# Pairing a minibinder with a strand and a helix

A site built from an exposed β-strand beside a helix poses two chemical problems at once. The strand offers backbone hydrogen bonds that demand close alignment, while the surrounding nonpolar, amide and charged side chains each need a suitable neighbour. Such a site was the subject here, on an IraD/Gp25-like domain-containing protein from Neisseriaceae, and its partner was a 63-residue minibinder.

Target sequence, possibly one domain of the protein: MVNASILEKITLNFSGDVPFDSLDSKERYIYSVMNNIERILNTRRGSVKHIPDYGLPDLSIIYRHLPSSLSLLQKYITFTLLKYEPRVQALQIQMVENKSTDFIIAYELLCKLKEVGYIRFSTTFDGNEAVRVFR

Starting binder sequence: MTIDDLDFLDLEVYIDDDGKLHLYASYRPGNGSPNPVPTAVMLIADNEEDAIDDFLEILEASQ

This is the structural model for those sequences.
Amino acid sequence: MVNASILEKITLNFSGDVPFDSLDSKERYIYSVMNNIERILNTRRGSVKHIPDYGLPDLSIIYRHLPSSLSLLQKYITFTLLKYEPRVQALQIQMVENKSTDFIIAYELLCKLKEVGYIRFSTTFDGNEAVRVFR
Amino acid sequence: MTIDDLDFLDLEVYIDDDGKLHLYASYRPGNGSPNPVPTAVMLIADNEEDAIDDFLEILEASQ
């Protein structure tokens, strides 16, 4: 009957002790962060019962009130990512010119990743429920 | 870029339940910047000095 709480605390404190000399390890770390960011941004606030502020509000409301809703969307993105992706220590979000007819909103995310440094991700909002995050 | 390159800067700060400082900056890079559009930064730090240092750092990492 060893303390499962202690083991959980130990594993929860492990957050990025990955050797950065390994290119393969660094790349897996970055993609892990990217995938989690995409998961968060594709989750609607309130859909996860125990963490009701996880994810974004209903995107249809955001799209209906463009462009004035952009600052609100930026606040929700920065808040939920900093809270629920702890490997991101700092986040800059900036809207970029959308050159595609397939997307309504495009952001560039400049992320300070723990033990890696600055990594840029792109995120696109297609006007429906889908959000894509990619390098 | 540096703070002097910004057209405006609005800072919001709060302390969370764990005692960490959250900084949210809303600003616009000046017209000399490659992308002079409204921009936001969010970060979490142990104190005000670290928060300011981290903000200045991310501005320099911007292009």

All structures and binding effects described here were predicted by computation, and none was measured.

In the starting model, the binder's third strand paired with the target's backbone at L91 and I93. Its first two strands reached the target helix bearing K75 and T78, and its own helix lay against the target's K112 and Y118. Each candidate was made from the best design so far, called the incumbent, and compared with it.

## 1. E12W

E12, on the binder's first strand, formed a salt bridge with the target's K75. Carrying E12W, the modelled complex appeared far less stable than the incumbent, and the mutation was dropped.

The tryptophan found no steady contact, although the backbone of binder A61 gained a hydrogen bond to target R120. The salt bridge was gone, but a substitution adds one group as well as removing another. A bulky aromatic ring with no partner may itself have been the problem.

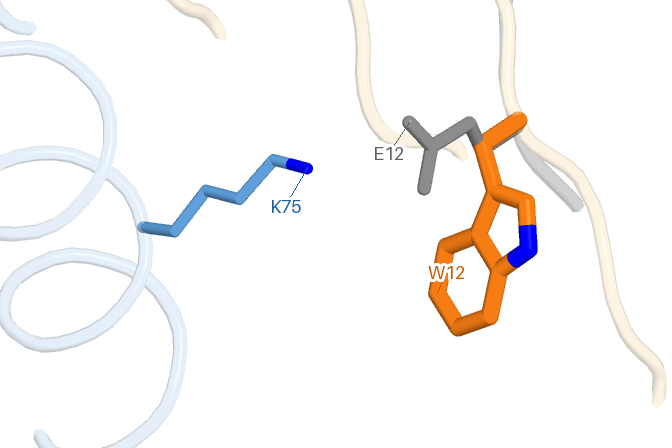
E12W near target K75, with the old side chain in gray, the new one in orange and the target in blue. Only one of the repeated predictions is pictured each time, with dashes for its possible hydrogen bonds; a bond that most other predictions lack is treated as absent in the text.

## 2. L43E and S62G

Binder L43, on the third strand, rested against target A90, while S62, just past the binder's helix, hydrogen-bonded to target Q92. When L43E and S62G were introduced, the predicted complex was much weaker, and neither was kept.

No reliable binding arrangement emerged. A carboxylate would plausibly suit alanine's methyl group poorly, and glycine has no hydroxyl to offer Q92, but the two effects could not be separated.

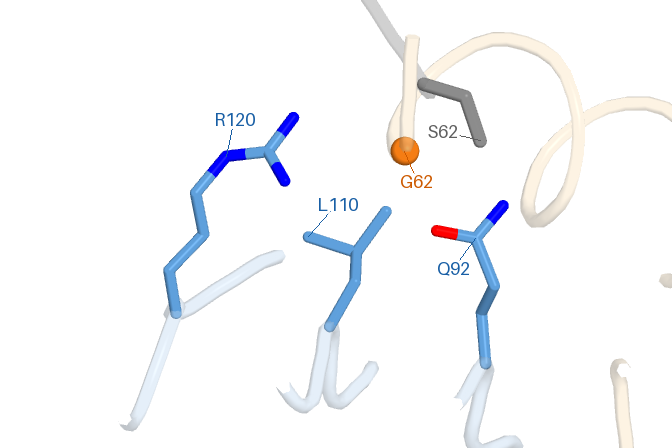
S62G with target Q92, L110 and R120, the variant superimposed on the earlier design's pose.

## 3. Y24Q and T39Q

Y24, on the binder's second strand, lay against target K75 and T78. T39, on its third, touched target Q92 and hydrogen-bonded to Q94. For the variant with glutamine at both positions, predicted affinity fell steeply, so the incumbent stayed.

The binder could not be placed with confidence. Glutamine can form hydrogen bonds, but it lacks both tyrosine's broad ring and threonine's strand-favoring branched shape. Either loss could have mattered.

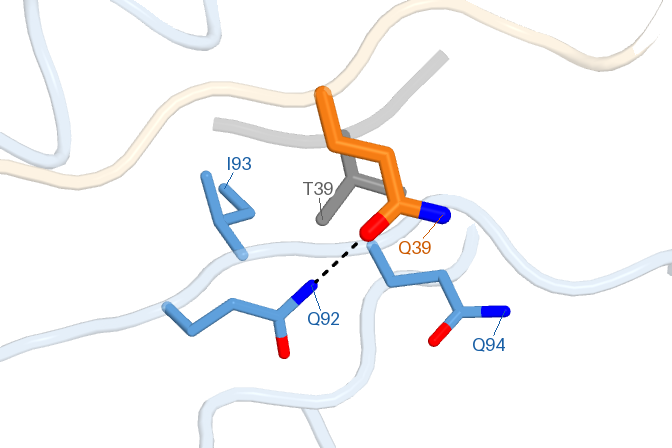
T39Q beside target Q92, I93 and Q94.

## 4. A40E

A40, on the binder's third strand, shared a backbone hydrogen bond with target I93. With A40E, the computed complex looked far less stable than the incumbent, and alanine was retained.

The model gave no dependable pose. Although the original bond used only main-chain atoms, strand pairing also requires room for the side chain. Glutamate was probably too large for that space, or too costly to strip of water.

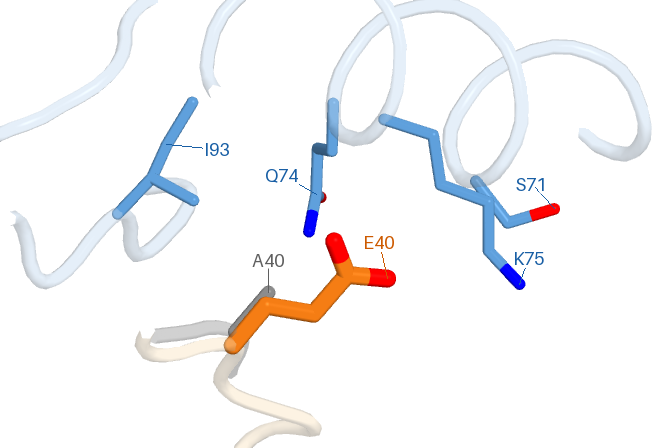
A40E among target S71, Q74, K75 and I93.

## 5. I58V

From the binder's helix, I58 touched target A90, L91, Q92 and Y118. When I58V was introduced, predicted binding was essentially no different, and the incumbent stood.

Valine, one carbon smaller, kept only the Y118 contact, and the backbone of binder A61 again bonded to target R120. Isoleucine's extra reach apparently added little, a reminder that contacts differ in value.

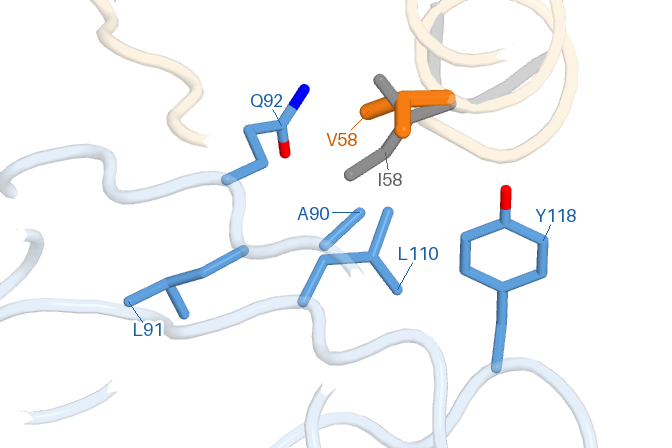
I58V with target A90, L91, Q92, L110 and Y118.

## 6. V41H and M42V

On the binder's third strand, V41 leaned on target Q92. Its neighbour M42 reached T78, F79 and L82 on the target helix while pairing with the backbone of L91. For the V41H and M42V variant, expected affinity dropped far below the incumbent's, and both mutations were discarded.

No convincing pose was found. Histidine brought a larger, polar ring, and valine placed a branch right beside the paired backbone. Either might have disturbed the fit between the strands.

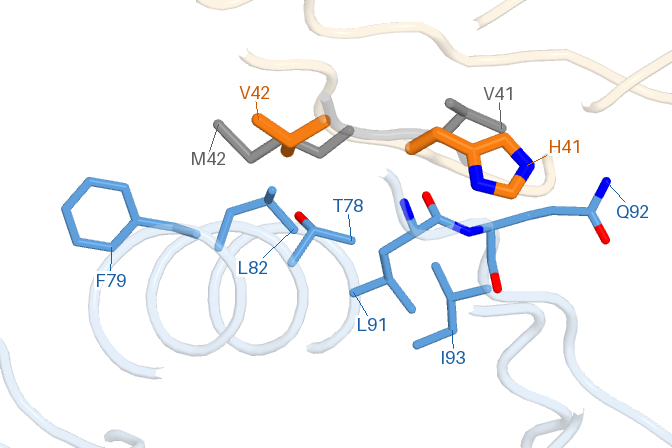
M42V and V41H overlaid on the earlier design's pose, with target T78, F79, L82, L91, Q92 and I93.

## 7. M42A and D54T

Binder M42 still lay against target T78, F79 and L82, whereas D54, in the binder's helix, only grazed target K112. Carrying M42A and D54T, the complex was predicted to be far more stable, and this candidate became the incumbent.

A42 kept the T78 contact and the backbone bond to L91, and T54 brushed target A90, K112 and Y118. Binder N35 stopped resting on target Q94. The bond from binder A61 to target R120 appeared too, but it had already accompanied candidates that brought no gain.

The contacts did not explain so large an improvement. Alanine may have let the strands pair with less crowding, or threonine may have suited the interface rim better than a charged aspartate. Neither mutation was tested alone.

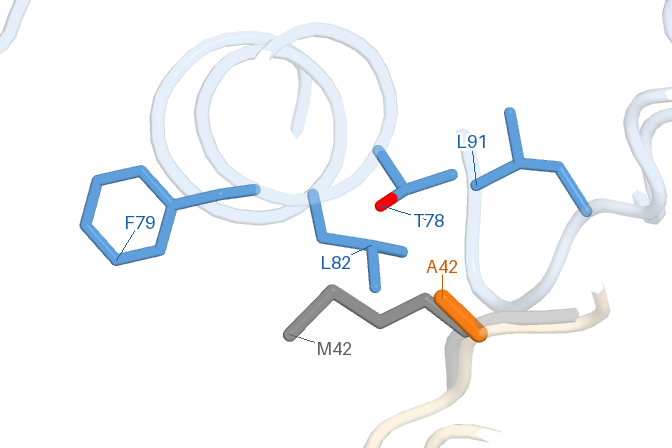
M42A facing target T78, F79, L82 and L91.

## 8. H22Q

H22, on the binder's second strand, had no lasting contact with the target. When H22Q was introduced, the modelled complex was about as tight as the incumbent, which stayed.

Q22 likewise found no partner. Elsewhere, binder I58 met target L110 and the backbone of binder S62 bonded to target R120, apparently adding little.

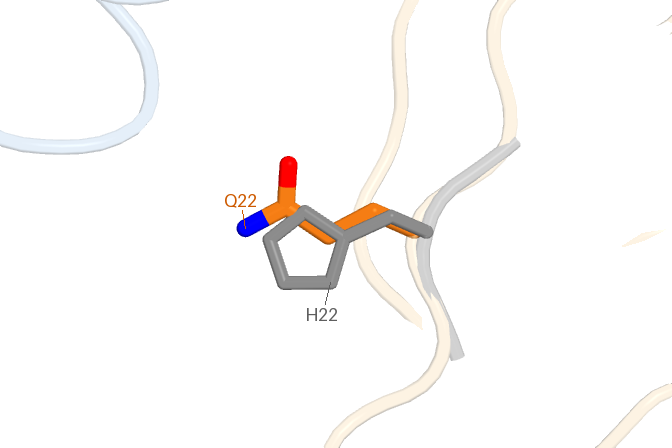
H22Q, with no target residue near enough to draw.

## 9. A42S

Binder A42 touched target T78 and paired with the backbone of L91. For the A42S variant, predicted affinity fell relative to the incumbent, so alanine remained.

Serine kept both interactions and also reached target L82. Binder N35 gained packing and hydrogen bonds around target Q94 and M95, while binder I58 lost target A90. Despite the added contacts, a hydroxyl beside this largely nonpolar patch probably gave up water without adequate compensation.

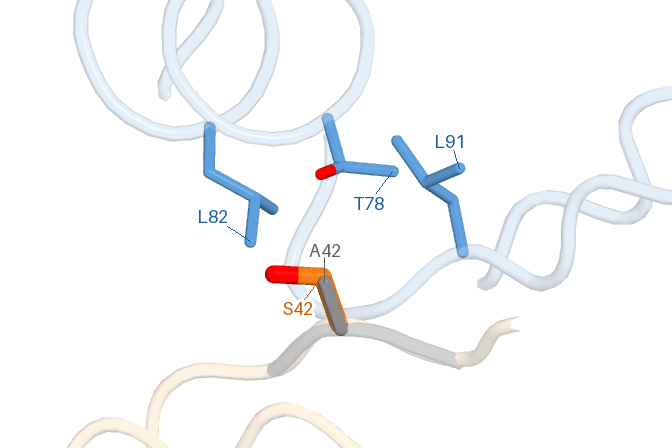
A42S next to target T78, L82 and L91.

## 10. D17E and N47S

D17 and N47 sat in binder loops, neither steadily touching the target. Carrying D17E and N47S, the computed complex appeared about as stable as the incumbent, and the pair was not adopted.

The new residues also went without partners, and binder I58 slipped off target A90. Conservative polar exchanges outside the interface presumably had little to influence.

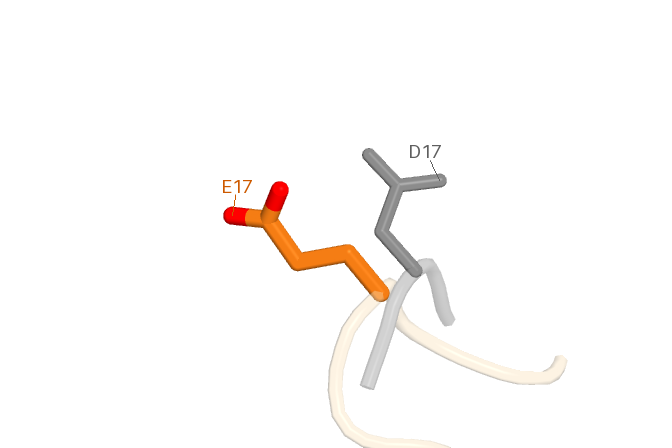
D17E, with no target residue within drawing range.

## 11. I58V

In the current incumbent, binder I58 contacted target A90, Q92 and Y118. When I58V was introduced into this background, predicted binding was much the same, and isoleucine stayed.

Valine again touched only Y118. The same result in two backgrounds strengthened the inference that the other contacts at this position were dispensable.

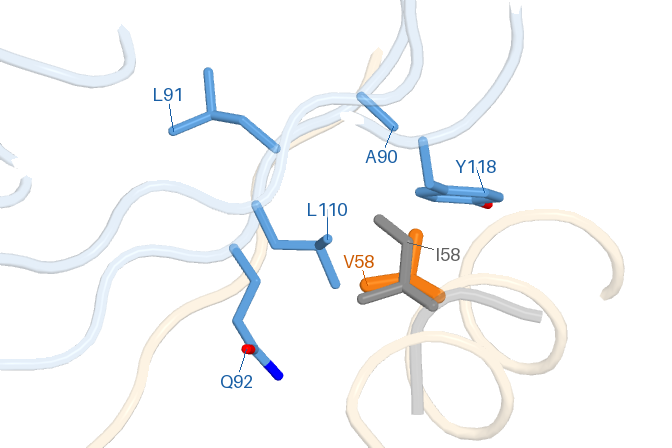
I58V alongside target A90, L91, Q92, L110 and Y118.

## 12. A61L

At the end of the binder's helix, A61 rested on target Y118 and bonded through its backbone to R120. For the A61L variant, predicted affinity rose, making it the new incumbent.

Leucine kept the same partners, while binder I58 lost its contact with target A90. The larger nonpolar side chain may have covered the tyrosine ring more fully, although the contacts alone did not establish this, and any benefit could depend on the rest of the helix.

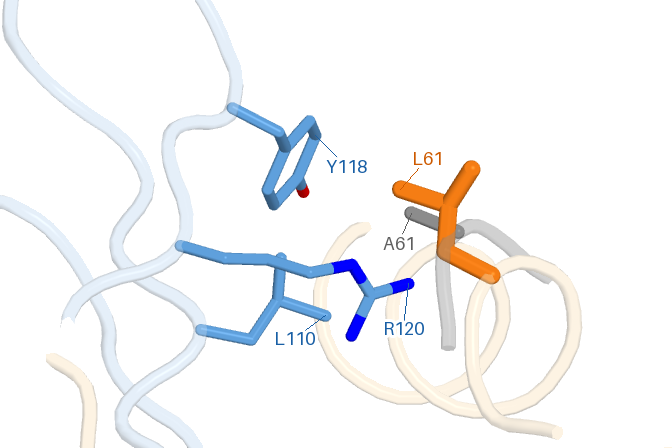
A61L near target L110, Y118 and R120.

## 13. D10E

D10, on the binder's first strand, made no persistent target contact. With D10E, the modelled complex looked about as stable as the incumbent, and the mutation was left behind.

Glutamate preserved the charge and added a methylene group, but the extra length evidently brought no partner within steady reach.

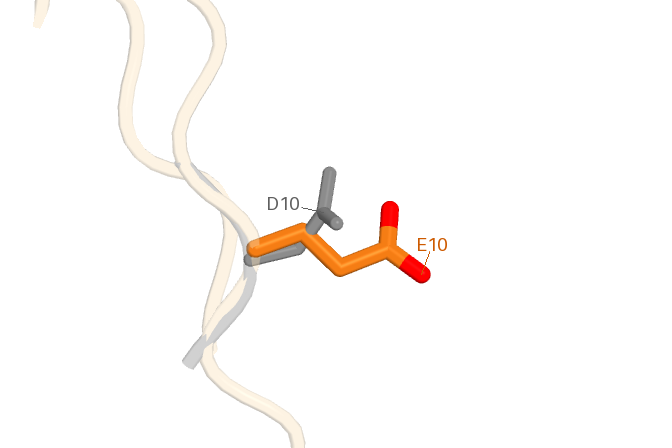
D10E, with no target residue close enough to show.

## 14. E12R

Binder E12 still formed its salt bridge with target K75. When E12R was introduced, the predicted complex was neither appreciably tighter nor weaker, so glutamate stayed.

Arginine made no steady target contact. Since even charge reversal was tolerated, the salt bridge probably contributed little, as is common for ion pairs exposed to water. This suggested that E12W had suffered from tryptophan's own shape or hydrophobicity, though the two were tested in different backgrounds.

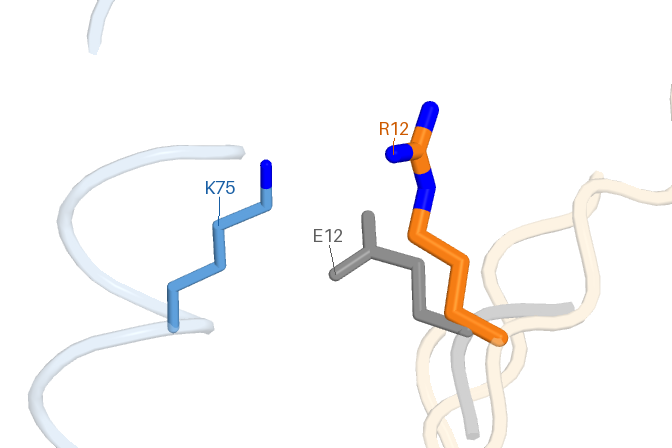
E12R beside target K75.

## 15. Q63N

Q63, the binder's C-terminal residue, had no regular partner on the target. For the Q63N variant, computed affinity stayed roughly level, and the incumbent was retained.

Asparagine did not engage the target either. Shortening an amide side chain at a free chain end presumably left the interface undisturbed.

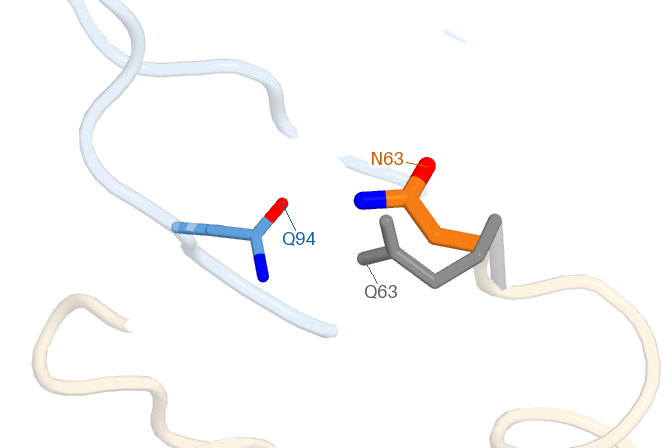
Q63N with target Q94.

## 16. L56A and L61A

Within the binder's helix, L56 made no steady target contact, while L61 lay on target Y118 and bonded through its backbone to R120. Carrying L56A and L61A, the predicted complex appeared about as stable as the incumbent, and neither mutation was taken forward.

A61 kept both interactions. Binder D10 gained a salt bridge to target K75, binder V37 met target L70, and the backbone of binder P38 bonded to target Q74. Binder T39 lost its hydrogen bond to target Q94.

Undoing A61L might have been expected to cost something. The shifted contacts may have compensated, or leucine's advantage may have depended on context; L56A was never tested alone.

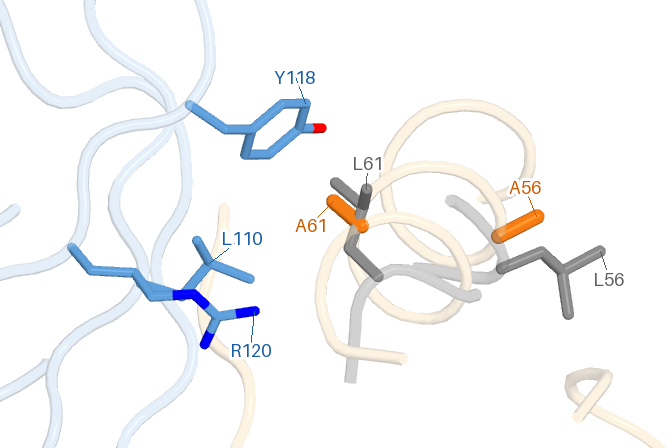
L61A and L56A, shown with target L110, Y118 and R120.

## What the target favors

The best design overall was candidate 12, which carried M42A, D54T and A61L. It was predicted to bind far better than the starting design, with a confidently modelled interface.

Final binder sequence: MTIDDLDFLDLEVYIDDDGKLHLYASYRPGNGSPNPVPTAVALIADNEEDAIDTFLEILELSQ

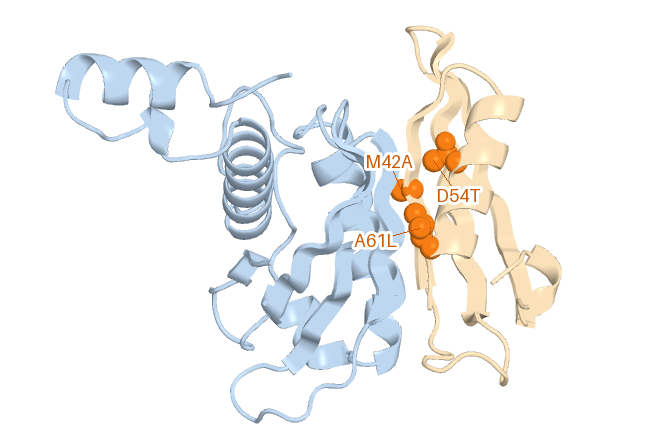
The whole final complex, with the target in pale blue, the binder in pale orange and the side chains changed by M42A, D54T and A61L as orange spheres.

The predictions favored an interface centred on the binder's third strand, where A40, A42 and I44 paired with the backbones of target I93, L91 and Q89. Small nonpolar side chains seemed to suit positions 40 and 42. Alanine outperformed glutamate at the first and serine at the second, although its advantage over methionine at 42 was seen only together with D54T.

Around that strand, the favored binder kept aromatic Y24 against the target helix, branched T39 and V41 against the target's glutamines, and nonpolar L43 and I44 against target A90 and L82. Positions 24, 39, 41 and 43 were changed only in double mutants, and 44 not at all, so their individual requirements remained uncertain.

On the binder's helix, the predictions favored aliphatic side chains against target Y118: isoleucine or valine at 58, and leucine at 61, helpful but not indispensable. Beside them, binder E57 held an untested salt bridge to target K112. The charge at binder position 12 and conservative changes outside the interface mattered little. The predictions argued against tryptophan at 12 and, most consistently, against candidates that put new charged or polar side chains along the pairing strand.